Client: The target is a thioredoxin domain-containing protein from a Flavobacteriales bacterium: MNDRKTHPKLNYINIFLVTLHMGLPIITKIENRKQFQQYLETNPGVFVVKFGAPWCAPCKVIEDKVHDYFDAMPDNVQCANINIDECLDVYGFLKTKKMIKGIPALLAYFQGNEHYIPDEFIDGTKDEDLKHFFTAVLEEAQG

The starting minibinder is: GVHRAYRQLVHAEIAEARRRGERIDEARMREVLARATAAVYARFGLEPTDRDEPFIRRFSEGMIALVRDQ

Modelled complex:
Amino acid sequence: MNDRKTHPKLNYINIFLVTLHMGLPIITKIENRKQFQQYLETNPGVFVVKFGAPWCAPCKVIEDKVHDYFDAMPDNVQCANINIDECLDVYGFLKTKKMIKGIPALLAYFQGNEHYIPDEFIDGTKDEDLKHFFTAVLEEAQG
Amino acid sequence: GVHRAYRQLVHAEIAEARRRGERIDEARMREVLARATAAVYARFGLEPTDRDEPFIRRFSEGMIALVRDQ
């Protein structure tokens, strides 16, 4: 009875699951380094940012997986999915500081970290790296 | 894990220096990072992995650059 998914009146399990996964809206644009810094300063637990681009083939490899991870994050994880063509100031700064080698890149900043050095990061497309990265994010968010 | 322990050791050294009113210059930061690296490898019985060494390298290089640019 608890596992039925066959009727709209009994579809509250799906509504309940959606409600449990209604985390923060995903940020799609960060105007400049000042706004980036503001996200670090107002970090609710973990701030996660993905840098990619529509023309980037390796970015497409992980696009759906990262989106699924982002959708699964709790309320204290703020996620951002950034097209570098629309975020040249922040991406350029992080690349100059060698915190990013290229795209796709994922960076995580834990609450209290207000400097540009991420607490976790990955470059590339390996599923094991994605799993490790998001496991570390969830451990921090839950701890 | 390894990454968390490394960050915690580095931040603890920085916090202690600040409590003592001490400035951390580049040389001191290199010493802090070296001690944290050694301690993590000793604690976990580690051989470097594909993930652990690149993380430590990028994090440590970032911390050095941060204090250099102050």

Consultant: All the structures here, and every verdict on whether binding rises, falls or holds, are computed rather than measured.

Client: Is R51P with F59L something I'd regret ordering, binding-wise?

Consultant: Probably; predicted binding gets far worse, with no reliable placement on the target. In the binder's third helix, R51 forms a salt bridge with target D129 and leans on H132, while F59 rests against target I117. Proline removes the charge and may disturb the helix, and leucine offers less surface, so either could be responsible. The starting design remains the baseline.

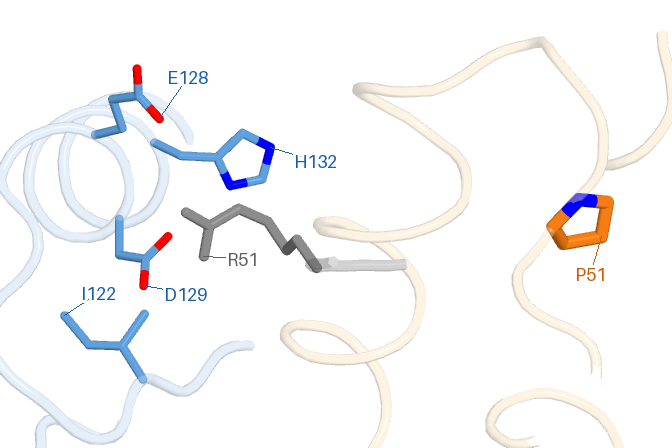
R51P, laid onto the earlier design's pose, near target D129 and H132, with the old side chain gray, the new one orange and target residues blue. Throughout, dashed lines are the polar contacts of just the one model drawn; the description keeps to bonds found in a majority of the models.

Client: Would F55Q with R58Y be a gain or a loss for binding?

Consultant: A large predicted loss, leaving no trustworthy complex. Both original residues lie against target F121, and R58 also pairs with target D123 and hydrogen-bonds to the M99 backbone. Giving up a hydrophobic ring and a positive charge together probably undermines this patch.

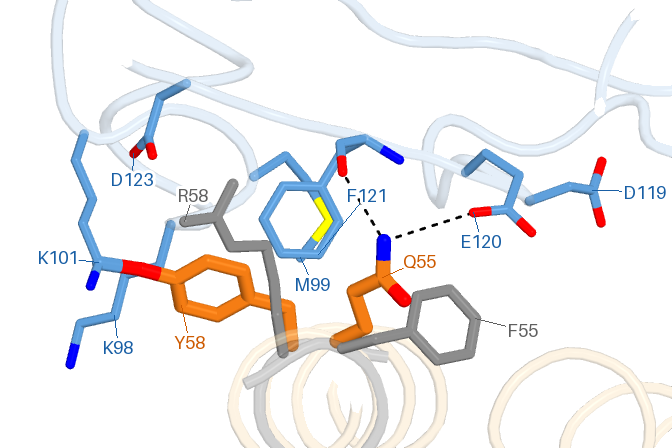
F55Q and R58Y near target M99, F121 and D123.

Client: Predict the outcome of R7F on complex formation.

Consultant: It is predicted to be strongly disfavoured, and the binder's position becomes uncertain. R7, in the first helix, forms salt bridges with target D119 and E120, hydrogen-bonds to the D119 backbone and touches F110. Phenylalanine cannot supply those polar interactions, which suggests this acidic spot needs them.

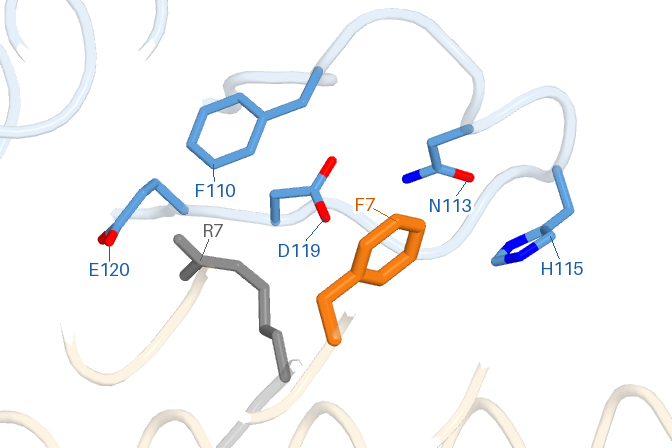
R7F near target F110, D119 and E120.

Client: How should P54R rank against the baseline?

Consultant: Above it in predicted binding. Binder P54 only grazes target F121, whereas arginine reaches target D129 and forms a salt bridge. That extra charge pair is a plausible reason, and replacing proline may also suit the third helix. This design becomes the baseline.

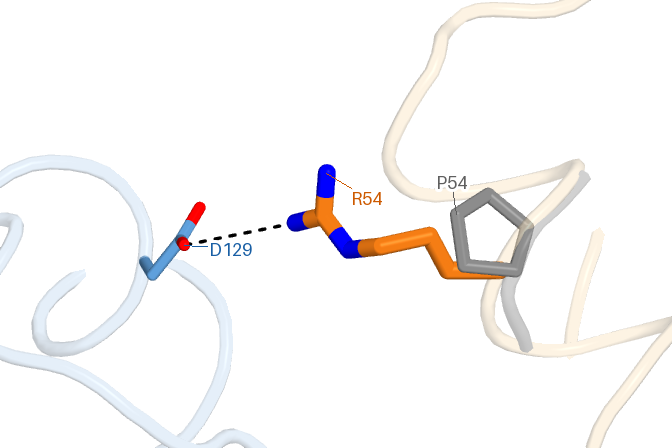
P54R near target D129.

Client: Is H3N worse at binding than the baseline?

Consultant: Yes, it is predicted to be worse, so H3 stays. Histidine and asparagine both touch target E120 and hydrogen-bond to it from the first helix, so the contacts don't explain the drop.

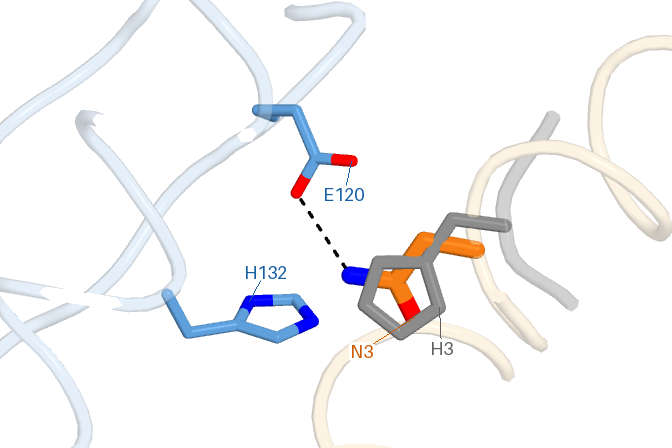
H3N near target E120 and H132.

Client: Would I regret ordering F55L with L66E?

Consultant: Probably; predicted binding falls sharply, and no dependable arrangement emerges. In the baseline, F55 sits against target D119 and F121, while L66 touches target I117 and makes a backbone hydrogen bond with Y116. The design loses an aromatic ring and puts a charge beside a hydrophobic residue, and I can't separate those effects.

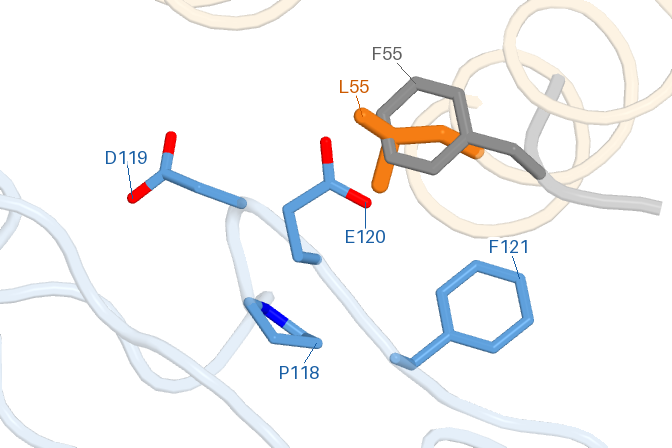
F55L near target D119 and F121.

Client: Would R58F be a gain or a loss?

Consultant: A predicted loss. Phenylalanine keeps contact with target M99 and F121 and adds P118, but gives up the salt bridge to D123 and the hydrogen bond to the M99 backbone. Elsewhere, binder F55 gains contact with target E120, and binder D69 bonds to target Y116, without making up the difference. I infer that arginine's polar tip matters, so R58 stays.

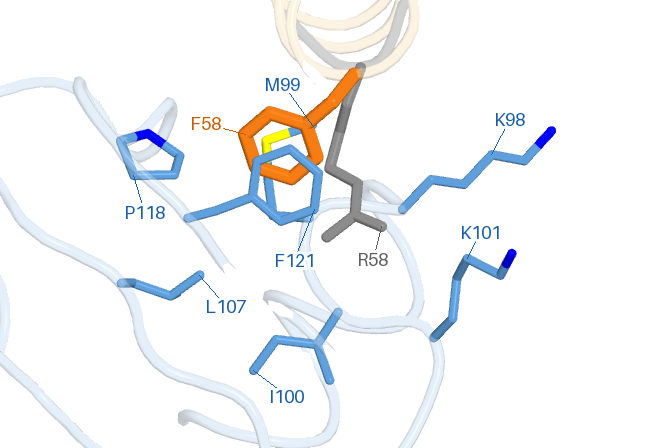
R58F near target M99, P118 and F121.

Client: What do you predict for complex formation with M63L and A65V?

Consultant: It is predicted to be about unaffected. Leucine rests on target I117 just as methionine does. Valine meets target K97, where alanine only brushes Y116, and binder F55 and F59 gain contact with target E120 and F121, respectively. These conservative substitutions seem tolerated, but neither is carried forward.

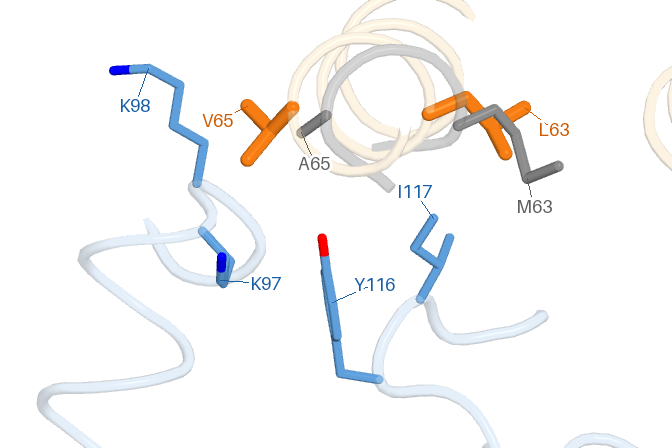
M63L and A65V near target K97, Y116 and I117.

Client: Where should R7H with F55R rank?

Consultant: Far below the baseline in predicted binding, with no credible docking. Histidine is shorter than arginine and mostly uncharged, a poor replacement for R7's salt bridges to target D119 and E120. Meanwhile, F55R removes the ring beside target F121. Either might be enough, though R7F shows that position 7 is sensitive by itself.

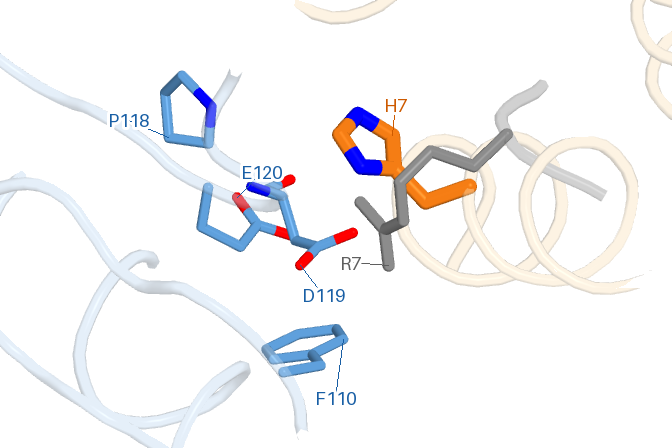
R7H near target F110, D119 and E120.

Client: Is E53L with A65S worse at binding than the baseline?

Consultant: No, it's predicted to be better, and it becomes the baseline. Position 53 has no lasting contact with the target as either residue. S65 hydrogen-bonds to target Y116, which alanine scarcely reaches; binder D69 also bonds to Y116, and binder F55 gains contact with target E120. The serine hydroxyl is a tempting explanation, but E53L could contribute indirectly.

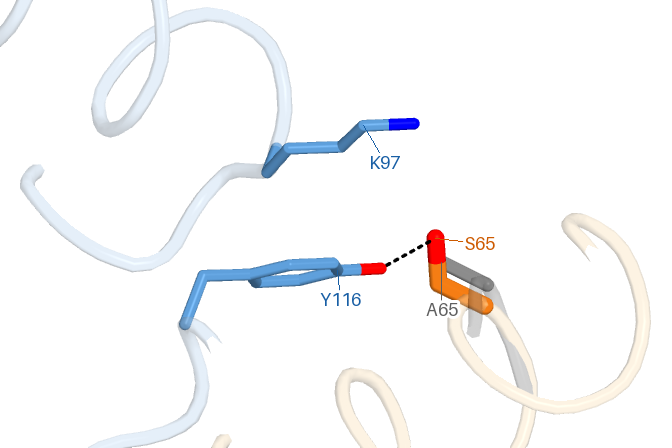
A65S near target K97 and Y116.

Client: Is S65Q an order I'd regret?

Consultant: Probably; predicted binding is far worse. Glutamine loses the hydrogen bond to target Y116 and only skims that residue and K97. Binder L66 also loses its backbone bond to Y116, and binder F55 its contact with target E120. Since alanine and valine are tolerated at 65, glutamine's length may be unsettling the fit. S65 stays.

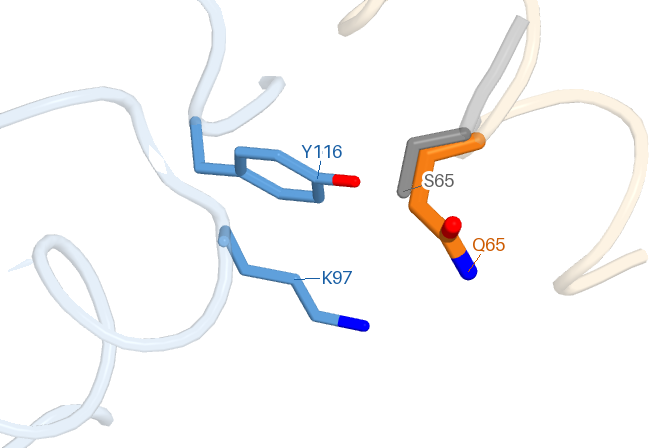
S65Q near target K97 and Y116.

Client: Would R4K with L66D be a gain or a loss?

Consultant: A large predicted gain, giving a new baseline. R4 hardly reaches target E139 and E140 in the previous baseline, while K4 forms a salt bridge with E140 and touches F110. L66 lies against target H115 and I117, with a backbone bond to Y116; D66 instead pairs with K97 and hydrogen-bonds to H115 and Y116. Aspartate seems well matched to these polar partners, though the two substitutions share the credit.

Other contacts shift too. Binder G62 gains a backbone bond to target Y116. Binder H3 bonds to the target's D119 backbone but rests less on E120 and H132, and binder R7 moves from target F110 to N113.

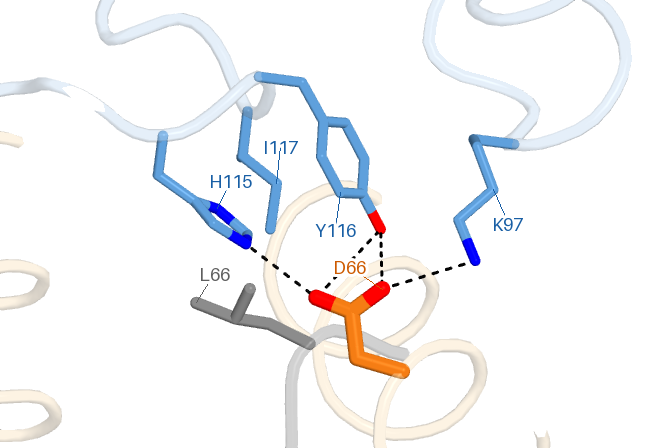
L66D near target K97, H115, Y116 and I117.

Client: Predict the effect of H11F with A12R on complex formation.

Consultant: It is predicted to be strongly disfavoured. Neither original residue, both in the first helix, holds a contact with the target. F11 now reaches target H115, while R12 finds no partner. Binder K4 loses contact with target F110, and binder R51 loses its salt bridge to target D129 while gaining a hydrogen bond to H132. The binder may be shifting at the expense of established contacts, so both substitutions are dropped.

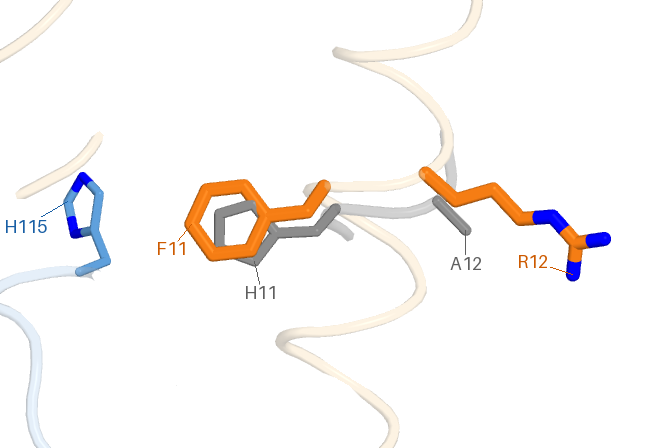
H11F and A12R, with target H115.

Client: How should F59M with D66V rank against the baseline?

Consultant: Far below it in predicted binding. Methionine keeps F59's contact with target I117. Valine sits against target Y116 and I117, but loses aspartate's salt bridge to K97 and hydrogen bonds to H115 and Y116. Binder K4 also loses its target partners, F110 and E140, as H3 and R7 return to earlier contacts. Losing the D66 network is a likely cause, though F59M may contribute.

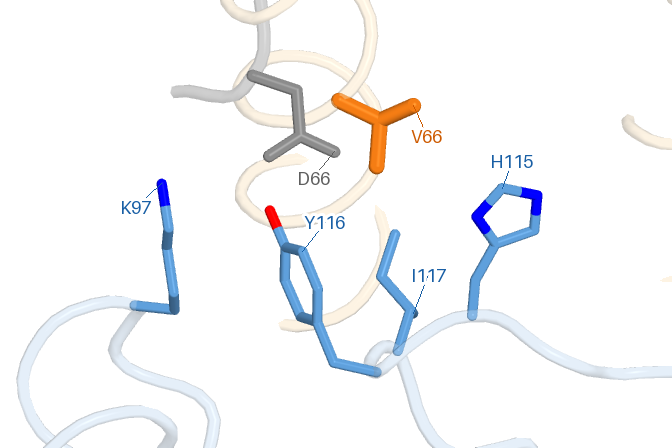
D66V near target K97, H115, Y116 and I117.

Client: Is F55L with D66E worse at binding than the baseline?

Consultant: Yes, far worse in the prediction, with no convincing bound structure. Leucine replaces the ring against target D119 and F121. Glutamate keeps the charge, but its extra length may not fit among target K97, H115 and Y116. L55 and E66 appear only together, here and earlier, so neither can take the blame alone.

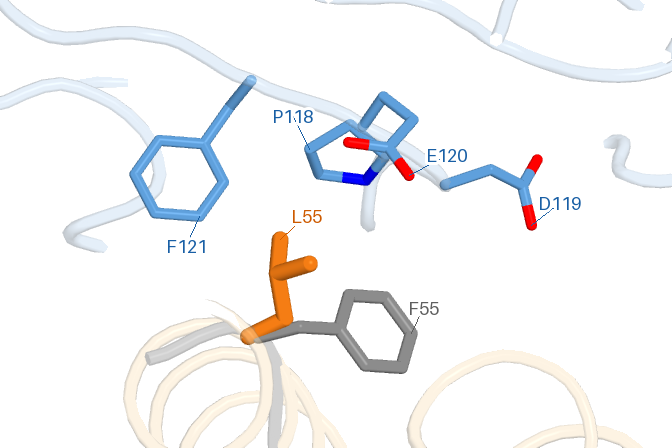
F55L near target D119 and F121.

Client: Would I regret ordering R7L with R51L?

Consultant: Probably; predicted binding drops steeply, and the binder has no well-defined position. In the baseline, R7 pairs with target D119 and touches N113, while R51 pairs with target D129 and touches H132. Leucines can make neither salt bridge, so both helices probably lose an anchor. The baseline stands.

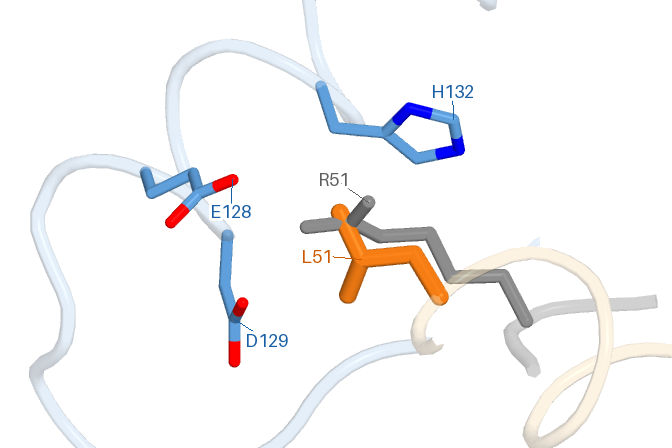
R51L near target D129 and H132.

Client: Which design comes out best overall?

Consultant: The one carrying R4K, E53L, P54R, A65S and L66D. It is predicted to bind far better than the start, with a confidently modelled interface: GVHKAYRQLVHAEIAEARRRGERIDEARMREVLARATAAVYARFGLEPTDRDLRFIRRFSEGMISDVRDQ

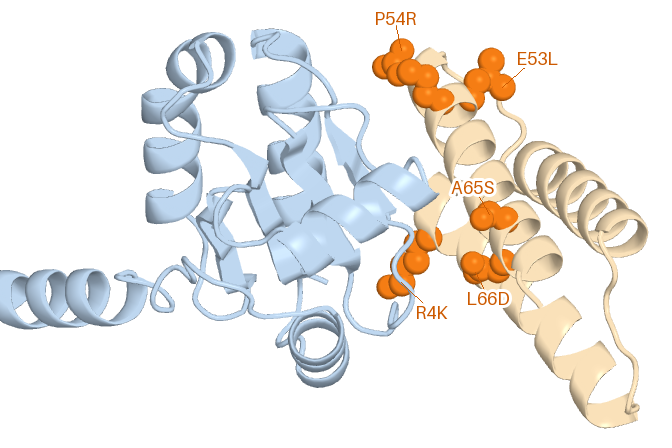
The whole final complex, with the target pale blue, the binder pale orange and side chains that differ from the start as orange spheres.

Client: What does this target want from a binder?

Consultant: The predictions favour positive side chains facing its acidic residues: binder K4 at target E140, R7 at D119, R51 at D129 and R58 at D123. They also favour arginine over proline at binder position 54, although its salt bridge is not among the final design's contacts, and histidine over asparagine at position 3, beside target E120.

They favour a hydrophobic middle in the third helix, with binder F55 against target F121, and binder F59 and M63 against target I117. Leucine appears acceptable at 63. Further along, short polar or acidic side chains suit the target's K97, H115 and Y116. Binder D66 engages all three, while in the final design S65 hydrogen-bonds to K97 and D69 forms a salt bridge with it.

The clearest things to avoid are phenylalanine at binder positions 7 or 58 and glutamine at 65, each predicted to weaken binding by itself. Replacing R51, F55, F59 or D66, or combining H11F with A12R, also looks risky, though that evidence comes only from paired substitutions.